Side-chain preferences of an antibody Fv modelled against a Paenibacillus O-glycosyl hydrolase

The starting design was an antibody Fv that sat across several strands and adjoining loops of an O-glycosyl hydrolase from Paenibacillus, whose sequence here may represent a single domain. All structures and changes in binding were computed, reflecting how a structure prediction model judged each variant's interface, and none was measured.

Target sequence: MKRKQFVNFNTMSDASIQWNSINCAFTGTKNVKFRYALDKDTRYLDVYVNGEKVMSDAPFEATGSWGTWGETTVQLPFKSEVNTLKVVTTGTEGPNIDKITVSAQ

Starting design: VH: QVQLVQSGAEVKKPGASVKVSCKASGYNITKYPMNWMRQAPGQGLEWMGWIHYPMVKSKYADKFQGRVTFTLDTSISTAYMELSRLRSDDTAVYYCARIERSTGFSFAYWGQGTLVTVSS VL: DVVMTQSPLSLPVTLGQPASISCRSSQSLVDSSGNNWLHWYLQKPGQSPQLLIYKASNRASGVPDRFSGSGSGTDFTLKISRVEAEDVGVYYCMQRLHLPYTFGQGTKLEIK

The two are predicted to dock like this:
């Protein structure tokens, strides 16, 4: 499932984005590619799949400006059929996330 | 509870390598990055970097880039730090540490430390 | 790199008296929402560091209320209202906002 959404984390503590309705044919680890912009410094997100934390402090490296888009890929466990994915800032600032792309590993 | 237990002290000669282990218990080592610090005798603490298993990434402080490697063996819940081409100024206590969200993503859990002595 | 400068480096204190440790950073540690990414650790003799204060002013679990942290931006202070014998050790401030993460030089607290 692909979902386009732009969210600015710059001014919110513990801000989150949740993708509902990520549909997978089979249970297993998937590649999740985040397209994002981040001006400076590495920022970190906690990652939840189906309500459970699966990753803490996932690093998002600076892309150089808020107008420069980069990508990072995270390997996450999904179950067959419908899944939720939530990312939560680990402070008051996070990357601006444009979209995710979920693909088979 | 969360515990980090490190391998024992080592004595090495200049030019050798050392591999320090950090065995984690009380949590799933693959869900959190493992951070590494060191402390030379009579000196302060110095961050060396981290390894993040699910992201298949490591970050090394520039000072150690090219000489340090972090690895993880998930089957035995153990992280490793290997430092090569040792010099006398690498004599230090080496620590592994884990972040904790409930304490503002500070290093809430530390290993007991591993003394590495580099002498000719 | 963000330079963290502690003062004093040596702090002899009479038992039961207050103590104060300053930490100054070369760059702001406050984010856009007003949070300060400054932590304080105590390393007791022969032990690994232990967390005392996180995000400038929050006490970690199990830390006595005689410890308090304050400050914002570049200037931070750790205070001990009444020093006890168990407080002996080296105190470090640490920033986790800018890579590489950096520590202060340490302040050695001793009972005189």
């Amino acid at each position: 499932m692909k979902r386009k959404q732009f969210v600015n984390f710059n001014t919110m503590s513990d801000a989150s984005i949740q993708w509902n309705s990520i549909n997978c044919a089979f249970t297993g680890t998937k590649n999740v590619k985040f397209r994002y912009a981040l001006d400076k410094d590495t920022r970190y997100l906690d990652v939840y799949v189906n309500g459970e934390k699966v990753m803490s402090d996932a690093p998002f490296e600076a892309t150089g400006s808020w107008g420069t888009w980069g990508e990072t890929t995270v390997q996450l466990p999904f179950k067959s059929e419908v899944n939720t994915l939530k990312v939560v800032t680990t402070g008051t600032e996070g990357p601006n996330i444009d979209k995710i792309t979920v693909s088979a590993q | 509870q969360v515990q980090l237990v490190q391998s024992g002290a080592e004595v090495k000669k200049p030019g050798a390598s050392v591999k320090v282990s950090c065995k984690a218990s009380g949590y799933n080592i693959t869900k959190y990055p493992m951070n590494w610090m060191r402390q030379a005798p009579g000196q302060g603490l110095e961050w060396m970097g981290w390894i993040h298993y699910p992201m298949v990434k490591s970050k090394y402080a520039d000072k150690f880039q090219g000489r340090v490697t972090f690895t993880l063996d998930t089957s035995i819940s153990t992280a490793y730090m290997e430092l090569s081409r040792l010099r006398s100024d690498d004599t230090a206590v080496y620590y592994c540490a884990r972040i904790e969200r409930s304490t503002g993503f500070s290093f809430a859990y530390w290993g007991q430390g591993t003394l590495v002595t580099v002498s000719s | 790199d963000v330079v963290m400068t502690q003062s004093p480096l040596s702090l002899p204190v009479t038992l039961g008296q207050p103590a104060s440790i300053s930490c100054r950073s070369s760059q702001s540690l406050v984010d856009s929402s007003g949070n300060n990414w400054l932590h304080w650790y105590l390393q007791k003799p022969g032990q690994s560091p232990q967390l005392l204060i996180y995000k400038a002013s929050n006490r970690a679990s199990g830390v006595p209320d005689r410890f308090s942290g304050s400050g914002s931006g570049t200037d931070f202070t750790l205070k001990i209202s009444r020093v006890e014998a168990e407080d002996v050790g080296v105190y470090y401030c640490m920033q986790r906002l800018h890579l590489p993460y950096t520590f202060g030089q340490g302040t050695k607290l001793e009972i005189k």

Residues were numbered sequentially along each chain, not by an antibody scheme, and those of the binder are marked heavy or light. The first two heavy CDRs covered the target stretch from K53 to P59, with heavy K31 at one end and heavy H52, P54 and M55 gathered around target M55. In CDR-H3, heavy R101 formed salt bridges with target D14 and D46, while heavy F105 lay against target D46 and T90. Light R96 paired with target D57, and CDR-L1 reached the target loop around T92. Each design was built on, and compared with, the best one so far, called the template.

Design 1 combined heavy K31→V with heavy F105→L and was predicted to strengthen binding. The valine gave up the lysine's hydrogen bond to the target K53 backbone, but nestled against target K53, V54 and M55 and kept the main-chain hydrogen bond to target S56. A short, branched side chain plausibly suited this partly nonpolar strand. The leucine lost contact with target D46 and only grazed D57 and T90. This comparison could not separate the two replacements, and both entered the template.

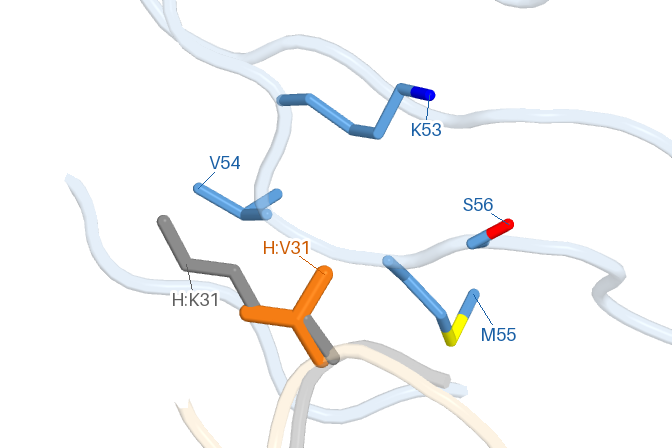
Heavy K31→V beside target K53, V54, M55 and S56, with the old side chain gray, the new one orange and target residues blue. Dashes in these pictures mark polar contacts in a single prediction; the discussion ignores those that don't recur across predictions.

In design 2, heavy V31→F alone made predicted affinity far lower. The variant could not be placed reliably on the target, so its contacts were unknown. The ring may have been too bulky for the place that valine occupied against target K53 to M55.

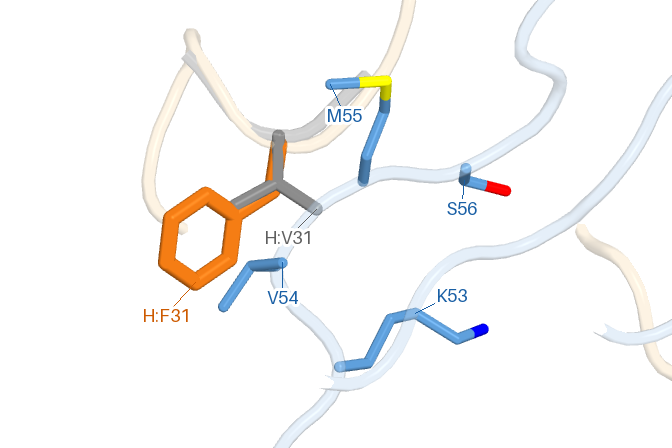
Heavy V31→F with target K53, V54, M55 and S56.

Heavy P54→L and light Y101→N, paired in design 3, were expected to hurt. In the template, the proline rested on target M55 and made a main-chain hydrogen bond with target Q75, while the tyrosine hydrogen-bonded to target Y44. The shorter asparagine might not have reached that partner, but no dependable structure emerged and neither replacement could be singled out.

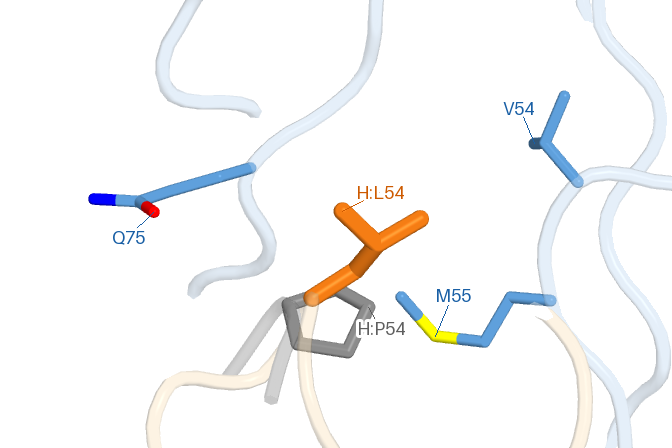
Heavy P54→L with target V54, M55 and Q75.

Design 4 carried heavy V31→L and light H98→R and was predicted to weaken binding. It altered both the valine on the target K53 to M55 strand and the histidine that hydrogen-bonded to target D41. Leucine is nonpolar like valine but longer, so a poorer fit was one possibility, although the modelled arrangement was too uncertain to show it.

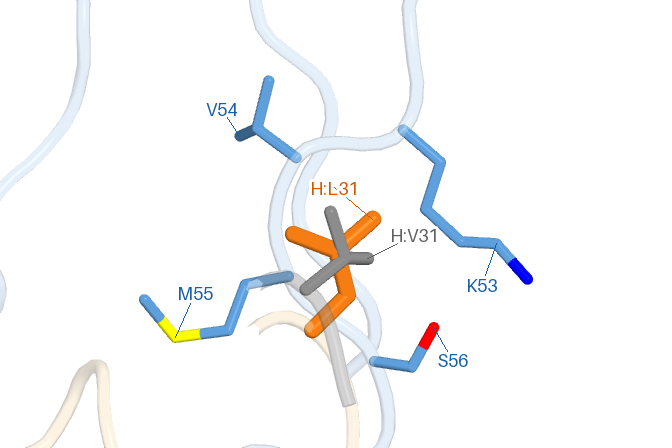
Heavy V31→L with target K53, V54, M55 and S56.

Design 5, with heavy V31→Y and heavy M55→V, was predicted to be severely damaging. The methionine had spread over target M55, A58, P59 and V74, a nonpolar patch that valine would struggle to span, and tyrosine again put a ring at heavy position 31. Either could have contributed, and there was no trustworthy pose to examine.

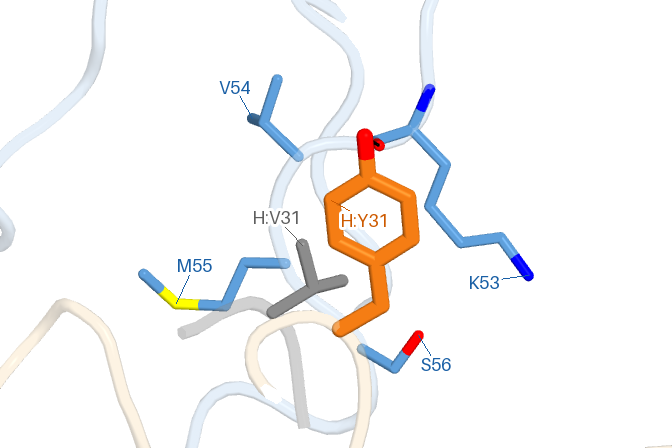
Heavy V31→Y with target K53, V54, M55 and S56.

Design 6 made the reversion heavy L105→F, and predicted affinity was much higher. Where leucine had skimmed target D57 and T90, phenylalanine pressed against both and against target D46, suggesting that its broad ring filled this space better. This design became the template. Because it differed from the start only by heavy K31→V, it also identified that replacement as a predicted gain in its own right.

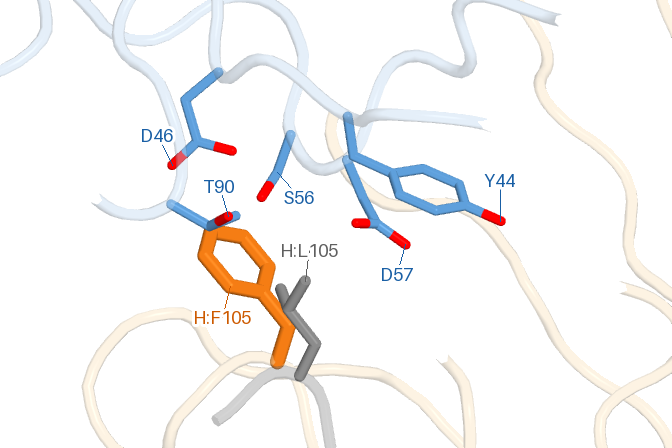
Heavy L105→F with target Y44, D46, S56, D57 and T90.

The replacements of design 7, heavy V56→A, heavy F105→D and light S32→T, were expected to hurt considerably. The aspartate exchanged the ring's packing for a negative charge close to target D57, making repulsion and lost packing the likeliest explanation, though it was not tested alone. The other changes looked milder: alanine lost a marginal contact with target Q75, and threonine preserved the hydrogen bond to target E93.

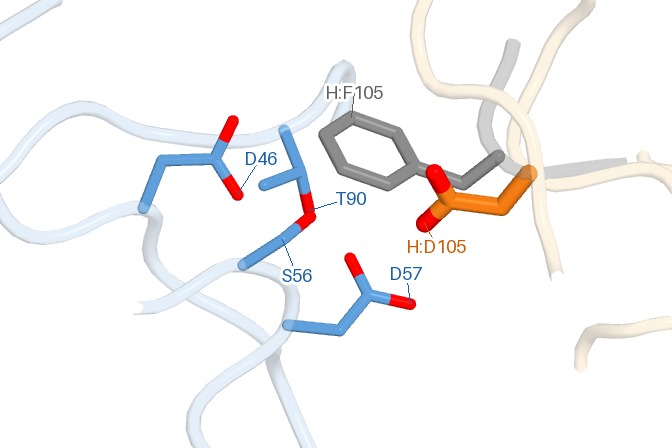
Heavy F105→D with target D46, S56, D57 and T90.

Design 8 brought together heavy P33→S, heavy H52→Y and light L29→V, a combination predicted to be advantageous. The histidine had touched target D57 and P59 and hydrogen-bonded to the D57 backbone. The larger tyrosine extended over target M55 and A58 as well and bonded to the S56 backbone instead. The serine lost the proline's contact with target D57, and light position 29 had no consistent contact before or after. Wider aromatic coverage was a reasonable, unproven explanation, and all three replacements were carried forward.

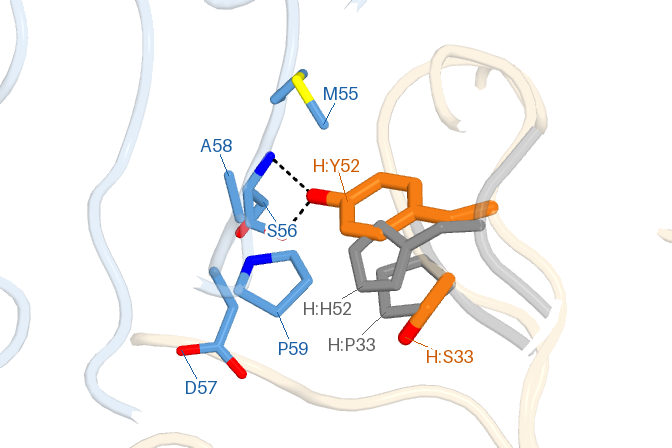
Heavy H52→Y and heavy P33→S with target M55, S56, D57, A58 and P59.

With heavy V56→S and light R96→F, design 9 had far lower predicted affinity. The serine gained a hydrogen bond to target Q75, but the arginine's salt bridge to target D57 disappeared, and phenylalanine merely brushed target Y44. Removing the partner of an interface carboxylate probably cost more than the new hydrogen bond returned.

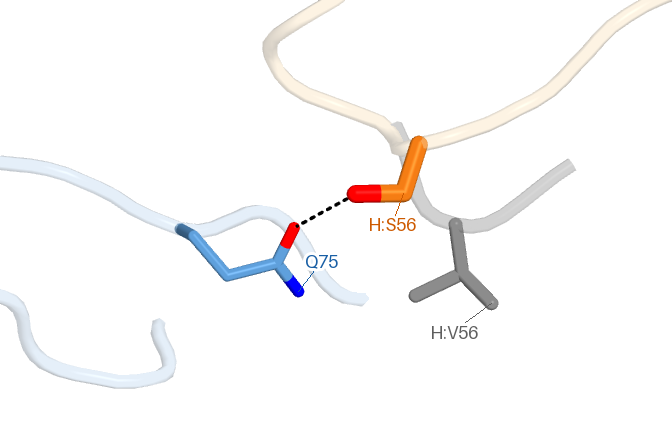
Heavy V56→S with target Q75.

Design 10 introduced light W37→N and light L97→N and was predicted to weaken binding. The framework tryptophan had leaned on target T92, and the leucine had lightly touched target T42 and R43. Neither asparagine held a contact, so the smaller polar side chains appeared to surrender useful packing, despite a new hydrogen bond from light S33 to the target G91 backbone.

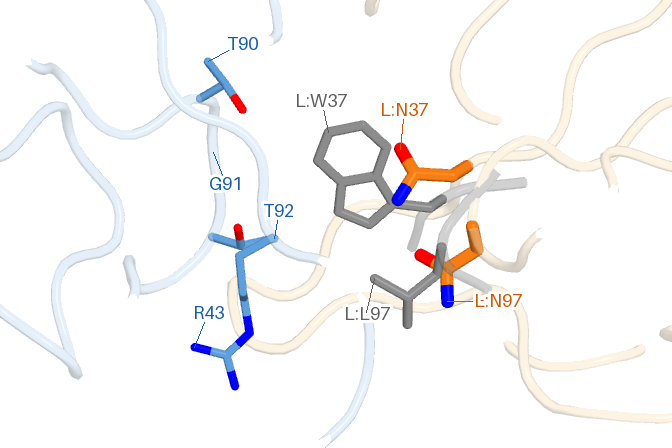
Light W37→N and light L97→N with target R43, T90, G91 and T92.

Heavy P54→T, the sole replacement in design 11, was predicted to be tolerated, with essentially no change. Threonine lost the contact with target L76 but retained the packing on target M55 and the main-chain hydrogen bond to target Q75. The proline ring itself thus seemed dispensable, although with no gain the template kept it.

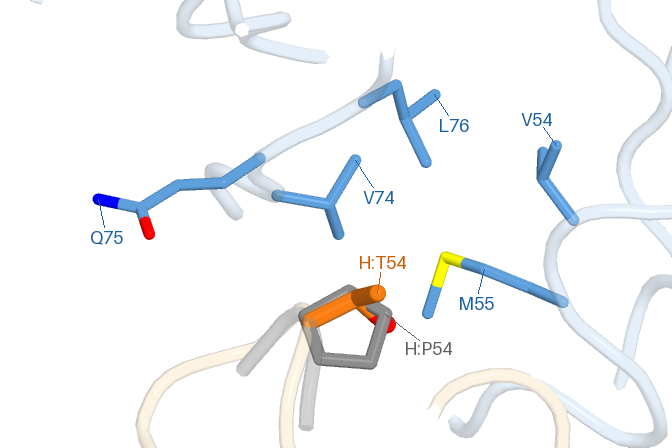
Heavy P54→T with target V54, M55, V74, Q75 and L76.

Design 12 paired heavy Y32→R with light S32→R and was predicted to be very damaging. The heavy arginine formed a salt bridge with target D57 in place of the tyrosine's contact with target S56. The light arginine lay against target W66, whereas serine had been at the edge of target E93. The whole binder shifted, however, and heavy V31 lost its packing on target K53, V54 and M55, which may have outweighed the new contacts.

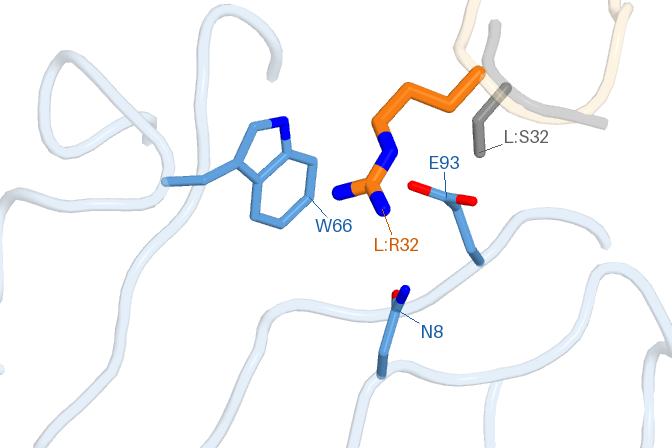
Light S32→R with target N8, W66 and E93, the old binder laid onto the new pose.

Predicted affinity was about the same after light L99→F in design 13. Leucine had made only glancing contact with target T42 and Y44, and phenylalanine did so with T42 alone. The position appeared too peripheral for the ring to matter, and the replacement was not retained.

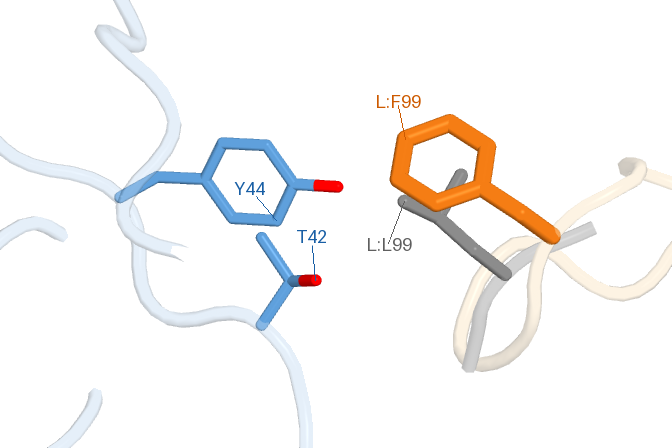
Light L99→F with target T42 and Y44.

Design 14, containing heavy P54→V and light H98→R, was expected neither to help nor to hurt. Valine preserved the proline's contacts and added packing on target Q75. Arginine turned the hydrogen bond to target D41 into a salt bridge but approached the positive target K40, so attraction and repulsion may have cancelled. The template was unchanged. The result also hinted that heavy V31→L had been the liability in design 4, albeit in a different background.

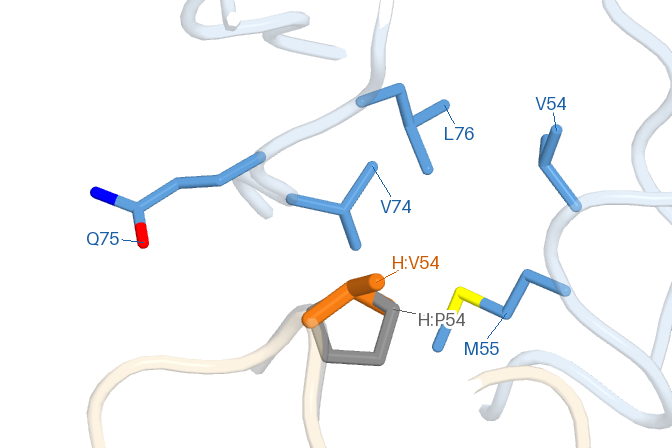
Heavy P54→V with target V54, M55, V74, Q75 and L76.

In design 15, heavy Y52→F and heavy F105→L were together predicted to strengthen binding. Without the hydroxyl, heavy position 52 lost its hydrogen bond to target S56, and it also left D57, but it still covered target M55, A58 and P59. Heavy L105 settled against target Y44 and D57, where phenylalanine had met D57 and T90. Meanwhile heavy R101 gained a salt bridge to target D57, and light R96 a hydrogen bond to target Y44. Leucine had been much the poorer residue in the comparison of design 6, so either its value depended on its surroundings or heavy F52 compensated for it. Both replacements passed into the template.

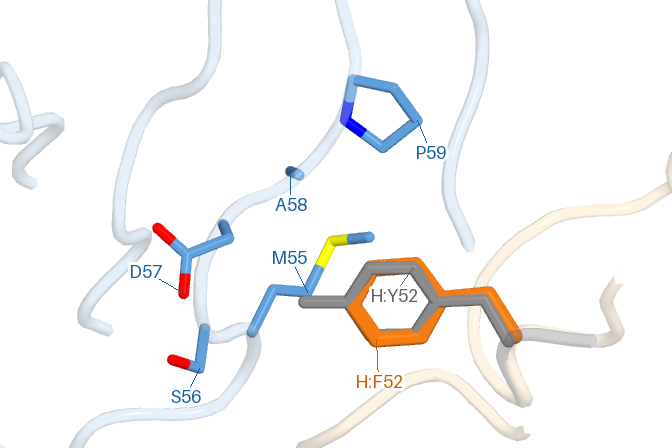
Heavy Y52→F with target M55, S56, D57, A58 and P59.

Design 16 combined heavy V31→W with light S33→D, and predicted affinity was much lower. No reliable placement was obtained. Tryptophan may have been too large for the valine's site on target K53 to M55, as suspected for the other rings, but the aspartate also put a negative charge where serine had bordered target E93.

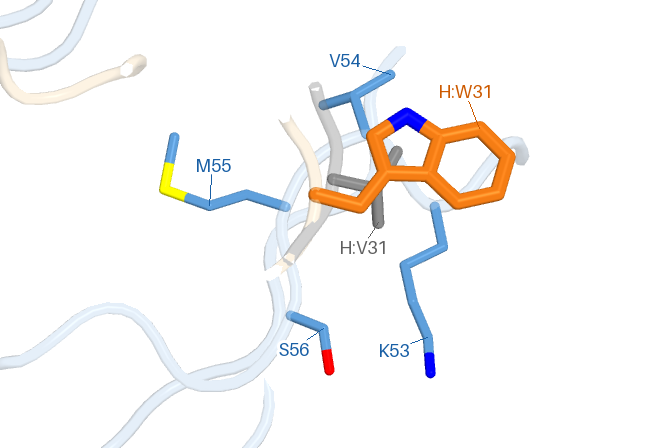
Heavy V31→W with target K53, V54, M55 and S56.

Heavy M55→I, heavy R101→Y and light N35→H made up design 17, which was predicted to weaken binding greatly. In the template, the arginine formed salt bridges with target D46 and D57, the methionine lay on target M55 and P59, and the asparagine just reached target T92. Neutral tyrosine could not supply those salt bridges, a plausible cause, although the uncertain pose and simultaneous replacements left the matter open.

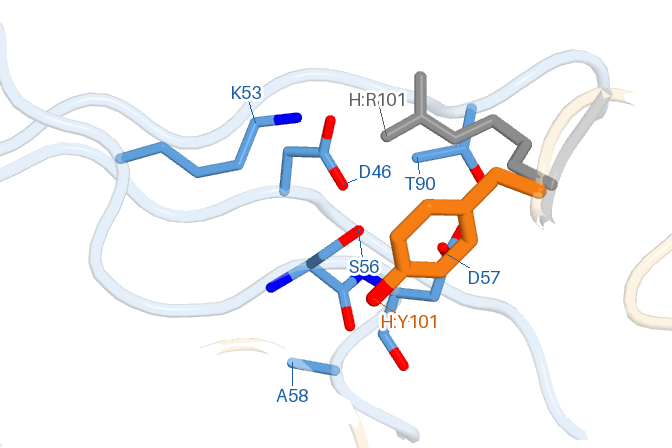
Heavy R101→Y with target D46, K53, D57 and T90, the variant laid onto the earlier design's pose.

Design 18 carried heavy V31→F, heavy P54→L and heavy I99→R and was expected to hurt substantially. The main-chain hydrogen bonds to target S56 and Q75 survived, but phenylalanine packed only on target V54, losing K53 and M55, and leucine lost target L76. The new arginine engaged target Y44, where isoleucine had grazed target D57, while heavy R101 lost its salt bridge to D57. Although the causes were mixed, the larger residue at heavy position 31 covered less of the strand than valine had.

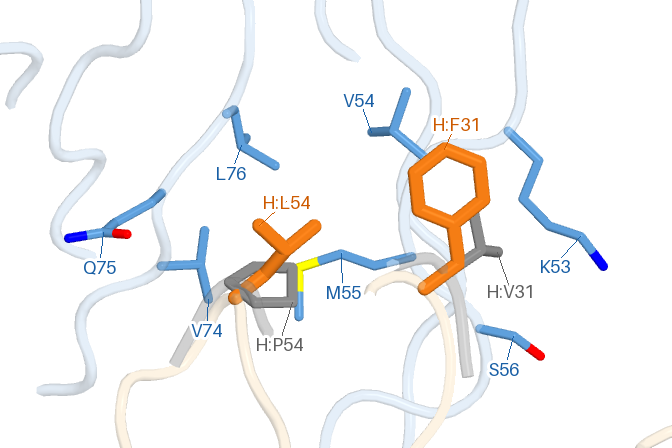
Heavy P54→L and heavy V31→F with target K53 to S56 and V74 to L76.

The best design overall was design 15, whose interface was confidently modelled and whose predicted affinity was far higher than at the start. It carried heavy K31→V, P33→S, H52→F and F105→L, together with light L29→V.

Final design: VH: QVQLVQSGAEVKKPGASVKVSCKASGYNITVYSMNWMRQAPGQGLEWMGWIFYPMVKSKYADKFQGRVTFTLDTSISTAYMELSRLRSDDTAVYYCARIERSTGLSFAYWGQGTLVTVSS VL: DVVMTQSPLSLPVTLGQPASISCRSSQSVVDSSGNNWLHWYLQKPGQSPQLLIYKASNRASGVPDRFSGSGSGTDFTLKISRVEAEDVGVYYCMQRLHLPYTFGQGTKLEIK

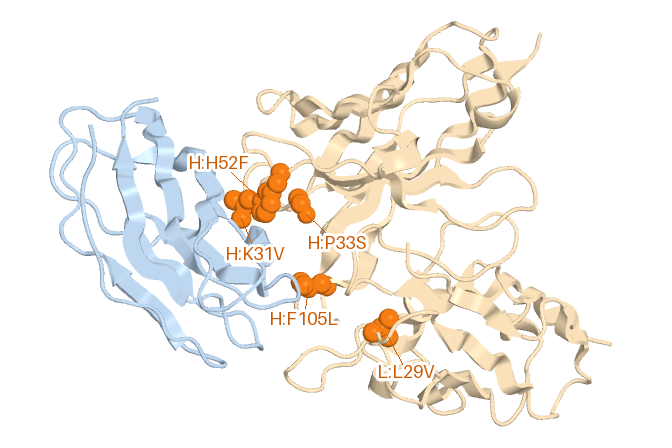
The whole final complex, with the target pale blue, the binder pale orange and side chains that differ from the start as orange spheres.

Taken together, the predictions favored a binder that fitted nonpolar side chains closely along target K53 to P59. This meant a compact valine at heavy position 31 and an aromatic ring at heavy 52, phenylalanine in the best design, supported by heavy W50 and M55. Heavy 54 accepted proline, threonine or valine, each keeping the main-chain hydrogen bond to target Q75. Around the acidic target D46 and D57, the predictions favored keeping heavy R101 and light R96, the latter ultimately bonding to target Y44, with a hydrophobic residue at heavy 105, phenylalanine or leucine according to context. Light 98 and 99 offered no gain with the residues tried.

The predictions most clearly disfavored a bulky ring at heavy position 31. On the less direct evidence of combined replacements, they also argued against placing a negative charge beside target D57, removing the arginines near it, trading packing residues for small polar ones, and adding long charged side chains that moved the binder off the target K53 to M55 strand.